Minibinder design against a Paramecium glycoside hydrolase family 108 protein

The starting design is a helical minibinder of 94 residues: MSKKFKEIWDDLSEEAKKILEKIKKVFGMDDKNFEEYVEEIYEYLEKKDKNGDKDVSLDEFLKEFEPFYPEDSIFGSLIYKLLKDFLDLFKRRR

It sits on a TtsA-like glycoside hydrolase family 108 domain-containing protein from Paramecium, possibly a single domain of it: MDPFDIILKYILEHEGGKVNDKNDLGGKTNQGITQNTYNDQIKEIRNMKIKPQYNPIEKDVYDLTDKEVKDFYYYQFTRCKANLIKDRNTSYVYFDSCINLGPSYAIPILQKACNLKADGYFGDNTLAAVNSLNQRDLQVKMLQYREEHYKKHPKYQFFKTGWNNRLNKIRQQTEKGIN

Backbone model:
């Protein structure tokens, strides 16, 4: 199985109770993809000077095929450079942070775990450090810094159970090794 | 369930309840944390309404109640939408 297929399986299992209610005022979702997120991705691609191979078409997210959902997430995976991380468990921890926190928080967390300046730029120095360090230590540190990030939230008490459950699940999954 | 939460919950429209239940599920809140979250949102918005602050901005509301939602978070955009829709429903009550 392709490492990305394995990583995406674990990402989507965390969704658990995905809400696919077409009468929902919160908007339509399919496997974590909201209509607004999907539409914004199309707008972003239309405005790019150099078009990627990923070419999503406008449609109701309820109608996305499993392949189209995978293509959406693969584009995110390459866009955040998770595809360049050689260790699949480290790539999974990082990509989960990208999906949940966004690259703007996930990249500084990764850089802190690598003992680099947390400048938010995933460049060659960041990539070289990620692929050369002890991978389990890096995974543990990334999850620790993500937890510390959550604890800074003024309303942490409302979210701590859900956040800690996800972090603990990821710790257990990467301790066994994703497969 | 606290008596305060029950009074707030019974005052909410069915649409508003559905949004809050979806937020609970997405964040994996236990019942206690969920009740406290709903109570704090309601009290915040009621206090703003009493002070004649009818133009509670989405940005102000999100700063108070969203869990570090940056624009580039895929799963965060769902919560953004849910909180926005809740705020819009709350404003329509008047």
């Amino acid at each position: 199985m392709d490492p990305f297929d394995i990583i995406l399986k674990y990402i989507l299992e965390h969704e658990g109770g995905k809400v696919n209610d077409k009468n929902d005022l919160g908007g339509k979702t399919n496997q974590g993809i909201t209509q607004n997120t999907y539409n914004d991705q199309i707008k972003e691609i239309r405005n790019m000077k150099i078009k990627p191979q990923y070419n999503p078409i406008e449609k109701d997210v309820y109608d996305l095929t499993d392949k189209e959902v995978k293509d959406f997430y693969y584009y995110q995976f390459t866009r955040c450079k998770a595809n360049l991380i050689k260790d699949r468990n480290t790539s999974y921890v990082y990509f989960d942070s990208c999906i949940n926190l966004g690259p703007s928080y996930a990249i500084p967390i990764l850089q802190k775990a690598c003992n680099l300046k947390a400048d938010g730029y995933f460049g060659d120095n960041t990539l070289a450090a990620v692929n050369s360090l002890n991978q389990r230590d890096l995974q543990v540190k990334m999850l620790q810094y993500r937890e510390e990030h959550y604890k800074k939230h003024p309303k942490y008490q409302f979210f701590k159970t859900g956040w800690n459950n996800r972090l603990n699940k990821i710790r257990q999954q990467t301790e066994k090794g994703i497969n | 369930m606290s008596k305060k939460f029950k009074e707030i919950w019974d005052d909410l429209s069915e649409e508003a309840k559905k949004i809050l239940e979806k937020i609970k599920k997405v964040f994996g809140m236990d019942d206690k944390n969920f009740e406290e979250y709903v109570e704090e949102i309601y009290e915040y918005l009621e206090k703003k309404d009493k002070n004649g602050d009818k133009d509670v901005s989405l940005d102000e509301f999100l700063k108070e109640f969203e869990p570090f939602y940056p624009e580039d978070s895929i799963f965060g955009s769902l919560i953004y939408k849910l909180l926005k829709d809740f705020l819009d429903l709350f404003k329509r009550r008047r």

The binder's second and third helices lie against target F158 and F159. Its loop from E66 to S73 runs past target H153, W163 and L101, and the start of its fifth helix meets target I99. All structures and effects on binding described here are computed, not measured in a laboratory.

1. E64->F/E66->R replaces binder glutamates that graze target K155 and make a backbone hydrogen bond to target H153, respectively. The pair makes little difference to predicted binding and is not kept. Both contacts persist, which suggests that neither depends on an acidic side chain.

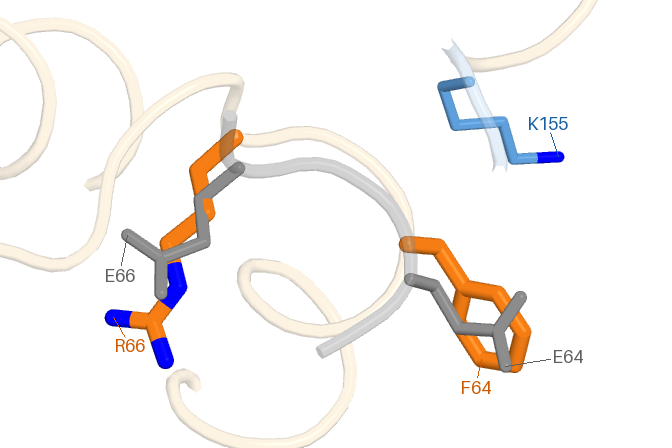
E64->F/E66->R near target K155, with old side chains gray, new ones orange and target residues blue. Throughout, dashed lines are the polar contacts of just the one model drawn; the text counts only contacts that most of the models share.

2. V26->R replaces a second-helix valine that has no lasting target contact. Provided this edit is present, the binder's hold is expected to tighten, and the design becomes the running best. R26 forms a salt bridge with target E15, probably because it has the reach and charge that valine lacks. Binder F27 also gains contacts with target G162 and W163, although hydrogen bonds to target T161 are lost.

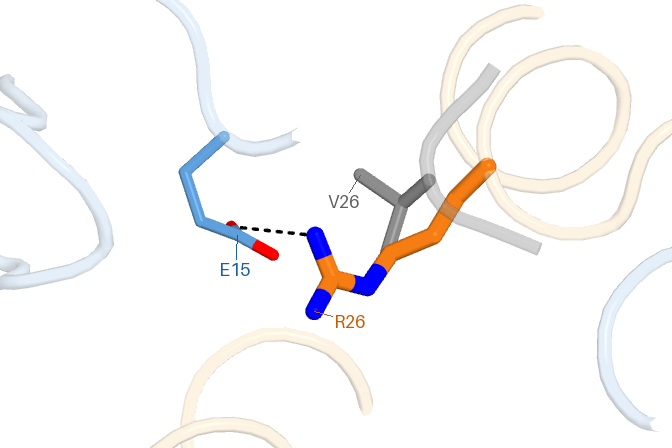
V26->R beside target E15.

3. F27->Y/Y69->W enlarges two binder rings. F27 rests against target F159 and W163 and bonds to the G162 backbone, while Y69 brushes target Y105. After these edits, the binder is predicted to bind more loosely, so they are dropped. Y27 keeps the same partners and W69 finds no steady one, which leaves the decline largely unexplained.

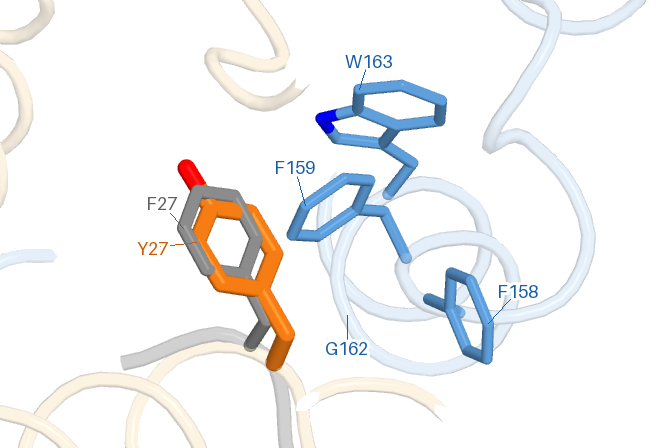
F27->Y with target F158, F159, G162 and W163.

4. E15->D/I74->A shortens binder E15, currently without a steady partner, and I74, which nestles against target T37, F72, Q76 and I99. The computed outcome is looser binding than the running best. A74 keeps its backbone bond to I99 but packs against that residue alone, while D15 touches target L25. Lost hydrophobic packing at the start of the fifth helix is a plausible cause.

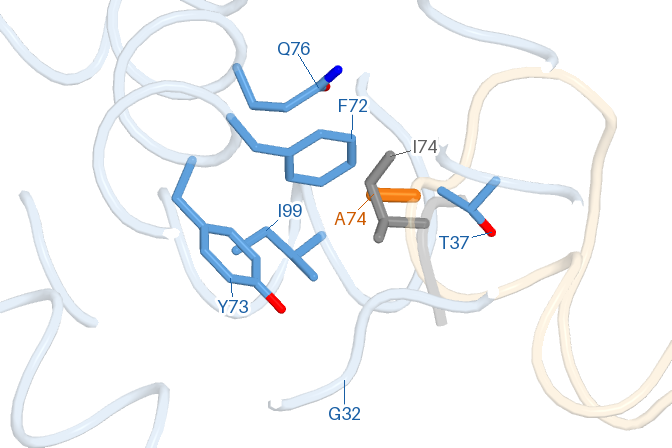
I74->A with target T37, F72, Q76 and I99.

5. E40->R/S73->G alters two separate patches. Binder E40, in the third helix, pairs with target K155 and leans on F158, while binder S73 hydrogen-bonds to the backbone of target I99 and N100. The combination badly hurts predicted binding and is discarded. No reliable pose emerges, so repulsion from K155 and loss of the serine hydroxyl are only possible explanations.

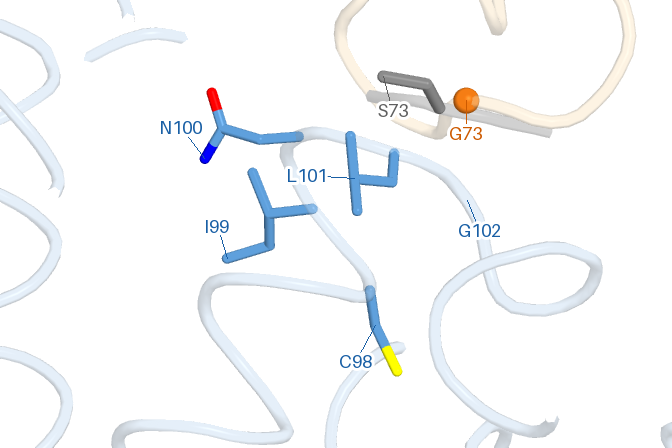
S73->G with target C98 through G102.

6. K18->R/K81->R replaces binder lysines at the rim, the first skimming target N23 and the second target L25 and N36. With both edits present, the modelled grip holds about steady, and the running best stands. R81 settles against N36, but these swaps preserve charge and apparently add little.

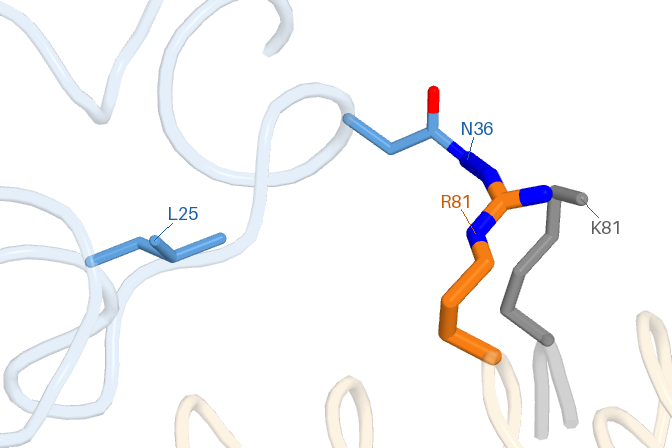
K81->R near target L25 and N36.

7. D72->N neutralizes a binder loop residue that lies against target G102 and P103 and hydrogen-bonds to S104, including its backbone. After this edit, binding is expected to be weaker, so D72 stays. N72 only grazes those residues. They lead into a target helix, where exposed backbone NH groups probably suit a carboxylate better than an amide.

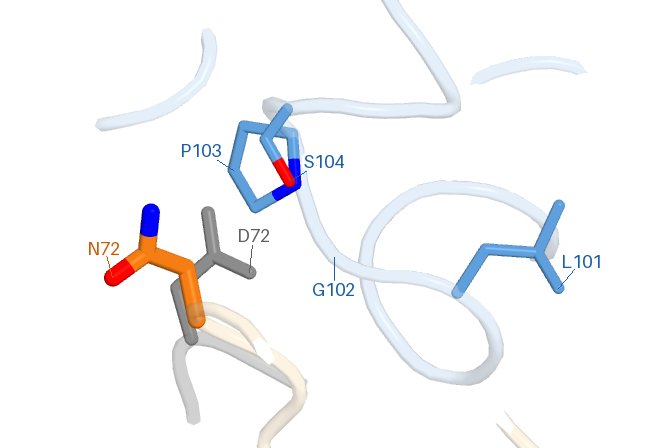
D72->N with target L101 through S104.

8. K18->H/P67->M changes the binder lysine near target N23 and a loop proline seated on target F159 and W163. The prediction is a looser complex than the running best. H18 skims target D21 and D24. M67 keeps F159 and adds a backbone bond to target H153, but both it and binder F68 lose W163. Proline's rigid ring may help position this loop.

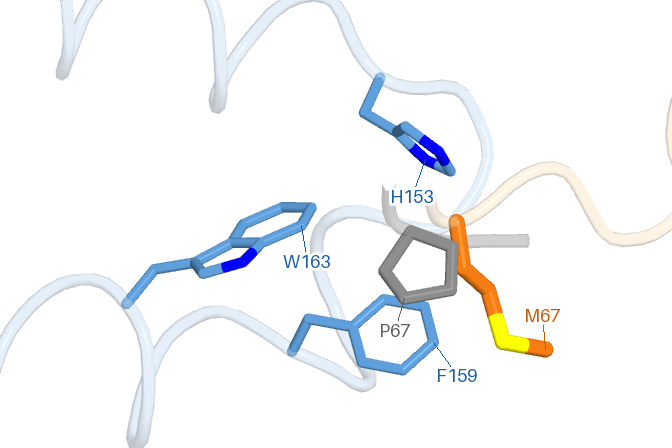
P67->M with target H153, F159 and W163.

9. R26->H/P67->V replaces the arginine paired with target E15 and the proline on target F159 and W163. Together they hurt modelled binding, and neither is kept. H26 trades the salt bridge for a hydrogen bond, as suits a mostly neutral side chain, and V67 has no stable partner. Either loss could be responsible.

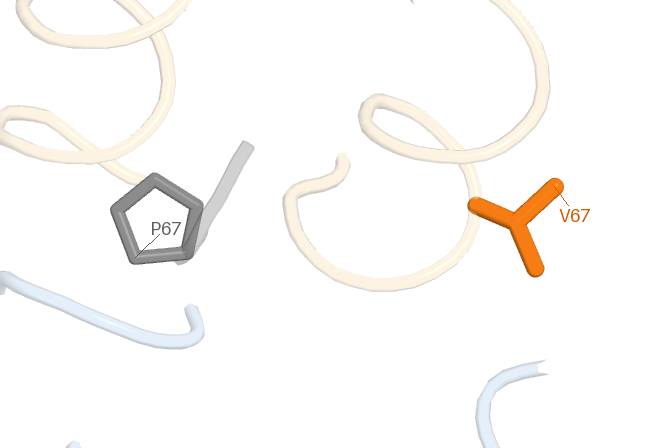
P67->V, with the old binder laid onto the new pose.

10. K18->T/S73->Q changes the lysine near target N23 and the serine bonded to the backbone of target I99 and N100. With these edits present, the predicted hold loosens sharply, and the design is set aside. The binder cannot be placed with confidence. Glutamine may be too long for the serine's niche, though its effect is not isolated.

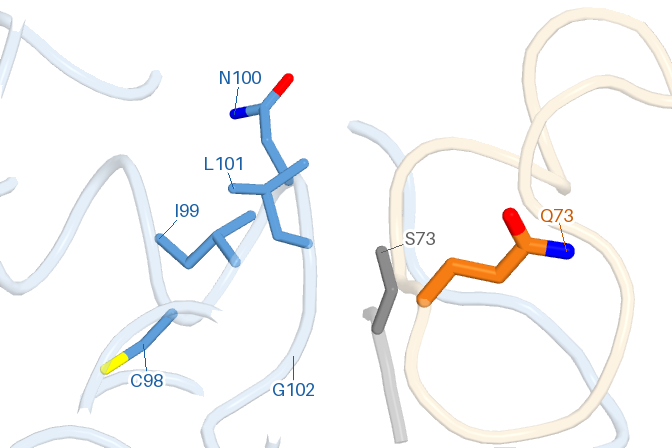
S73->Q with target C98 through G102.

11. E40->D/E66->Q shortens the binder's partner for target K155 and neutralizes the residue whose backbone bonds to target H153. After these edits, computed binding is weaker, so the running best remains. Q66 keeps its bond, but D40 loses the salt bridge, probably for lack of reach. Binder F68 also slips off target L101 and W163.

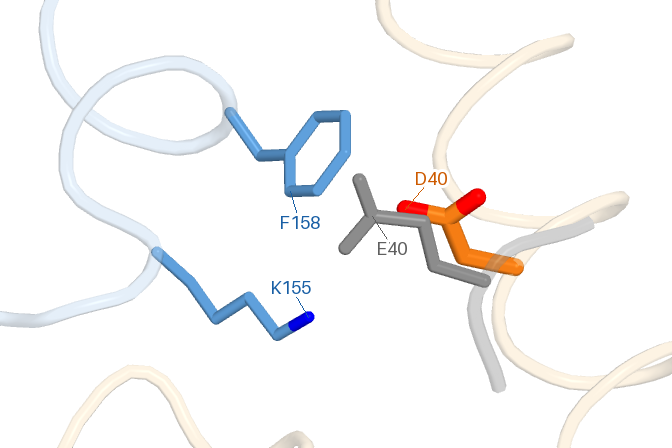
E40->D with target K155 and F158.

12. G28->Q/F68->Y edits two binder loops, where G28 brushes target T161 and F68 lies against target L101, Y150 and W163. The predicted outcome is tighter binding, and this design becomes the running best. Q28 touches target G162 and hydrogen-bonds to N165. Y68 rests on target N100, L101 and W163 and hydrogen-bonds to the tryptophan. Both new polar groups may contribute.

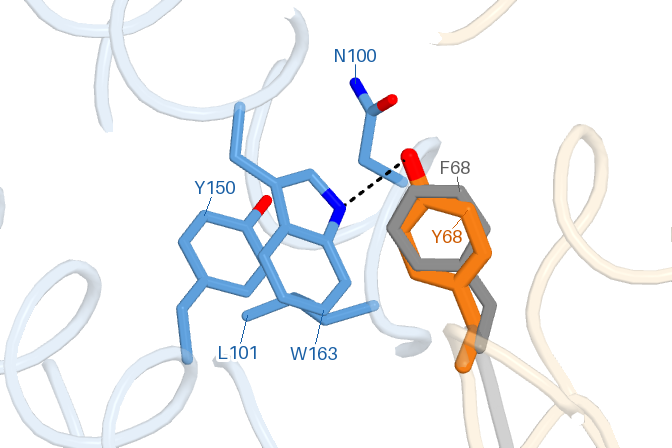
F68->Y with target N100, L101, Y150 and W163.

13. I19->V/S73->I trims a second-helix residue with no steady target contact and replaces the serine bonded to target I99 and N100. This hurts predicted binding and is not carried forward. V19 still has no partner, I73 merely grazes target T37 and I99, and the pose shifts, bringing binder R26 near the like-charged target R166. Isoleucine's bulk and lack of a hydroxyl probably unseat the loop.

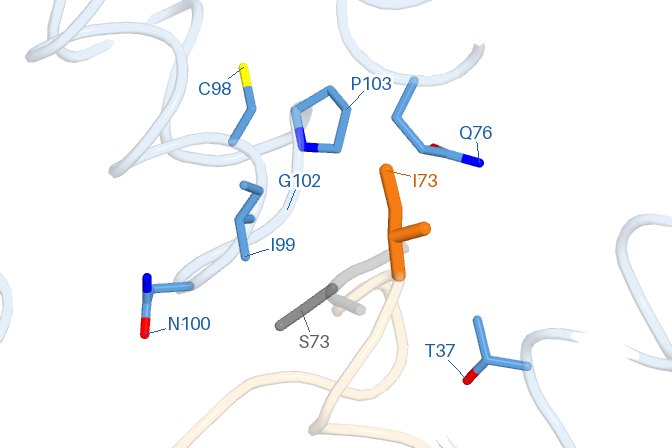
S73->I with target T37, I99 and N100.

14. E40->P/D72->E replaces the glutamate on target K155 and F158 and lengthens the aspartate bonded to target S104. Provided both are present, the hold is expected to loosen greatly, so they are dropped. P40 loses its contacts, and binder R26 again approaches target R166. E72 still bonds to S104, but no longer to its backbone. Proline may distort the helix, and the longer acid may fit less well.

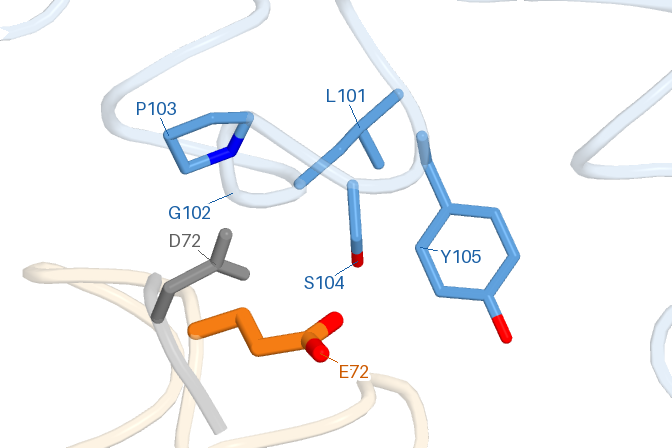
D72->E with target L101 through Y105.

15. N33->D/E66->Y changes a third-helix asparagine that touches target F158 and bonds to its backbone, along with the loop residue bonded to target H153. After these edits, the binder is predicted to bind tighter and becomes the running best. Binder D33 and E36 now hydrogen-bond to target Q157, while Y66 only brushes H153. The loop gains a bond from Y69 to target Y105 and loses that from S73 to target I99. The gains presumably outweigh the losses, but neither edit can take sole credit.

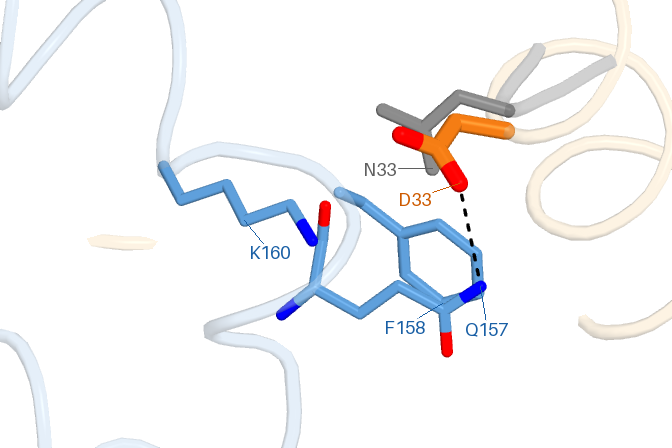
N33->D with target Q157, F158 and K160.

16. F75->R/L78->F edits the fifth helix. Binder F75 fills a pocket that includes target I11, L12, E15, Y73, I99 and R166, while L78 skims target G26, T29 and T34. The modelled outcome is looser binding, and the running best stands. R75 forms a salt bridge with target E15 but gives up much of the pocket, and F78 settles on T34. The new charge pair probably cannot make up for a buried ring.

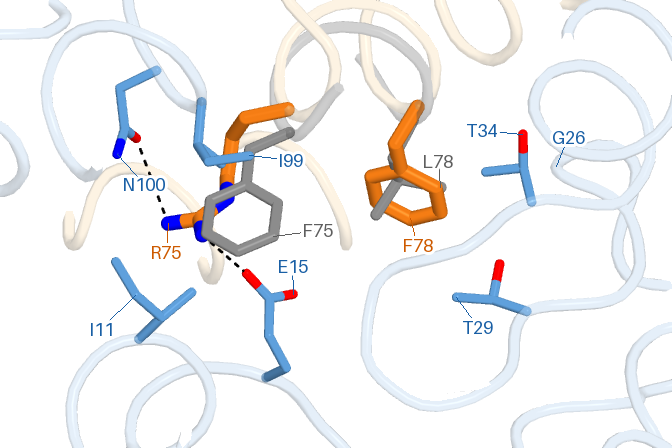
F75->R/L78->F with target I11, E15, T34, I99 and N100.

The overall best is design 15, which carries V26->R/G28->Q/N33->D/E66->Y/F68->Y. It has a confidently modelled interface and is predicted to bind far better than the start: MSKKFKEIWDDLSEEAKKILEKIKKRFQMDDKDFEEYVEEIYEYLEKKDKNGDKDVSLDEFLKEFYPYYPEDSIFGSLIYKLLKDFLDLFKRRR

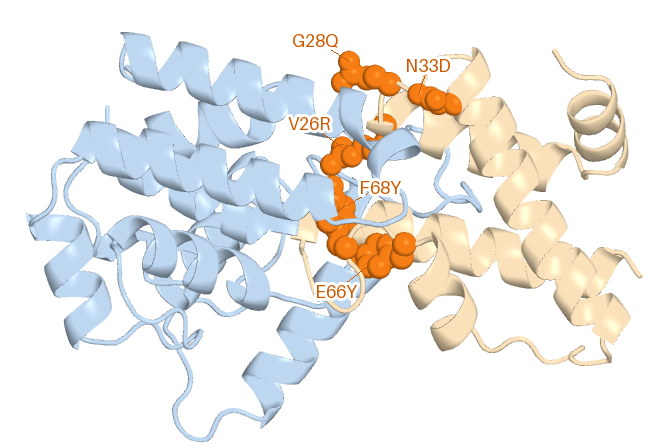
The final complex, with the target pale blue, the binder pale orange and side chains that differ from the start as orange spheres.

The predictions favor large hydrophobic side chains at binder positions 74 and 75 around target I99, a small serine at 73 against the target backbone, and proline at 67 on target F159 and W163. Around these they favor charges with enough reach: arginine at 26 for target E15, and glutamate at 40 for target K155. Aspartate is preferred to asparagine at 72, although in the final design binder E71 supplies the bond to target S104. Binder Q28 with Y68, and D33 with Y66, are favored as pairs, adding hydrogen bonds to target N165, W163 and Q157.

The predictions disfavor designs that replace binder S73 or P67, shrink I74, put arginine in place of F75, or give up the salt bridge from E40. Only V26->R and D72->N appear alone, so the other preferences are inferred from paired edits.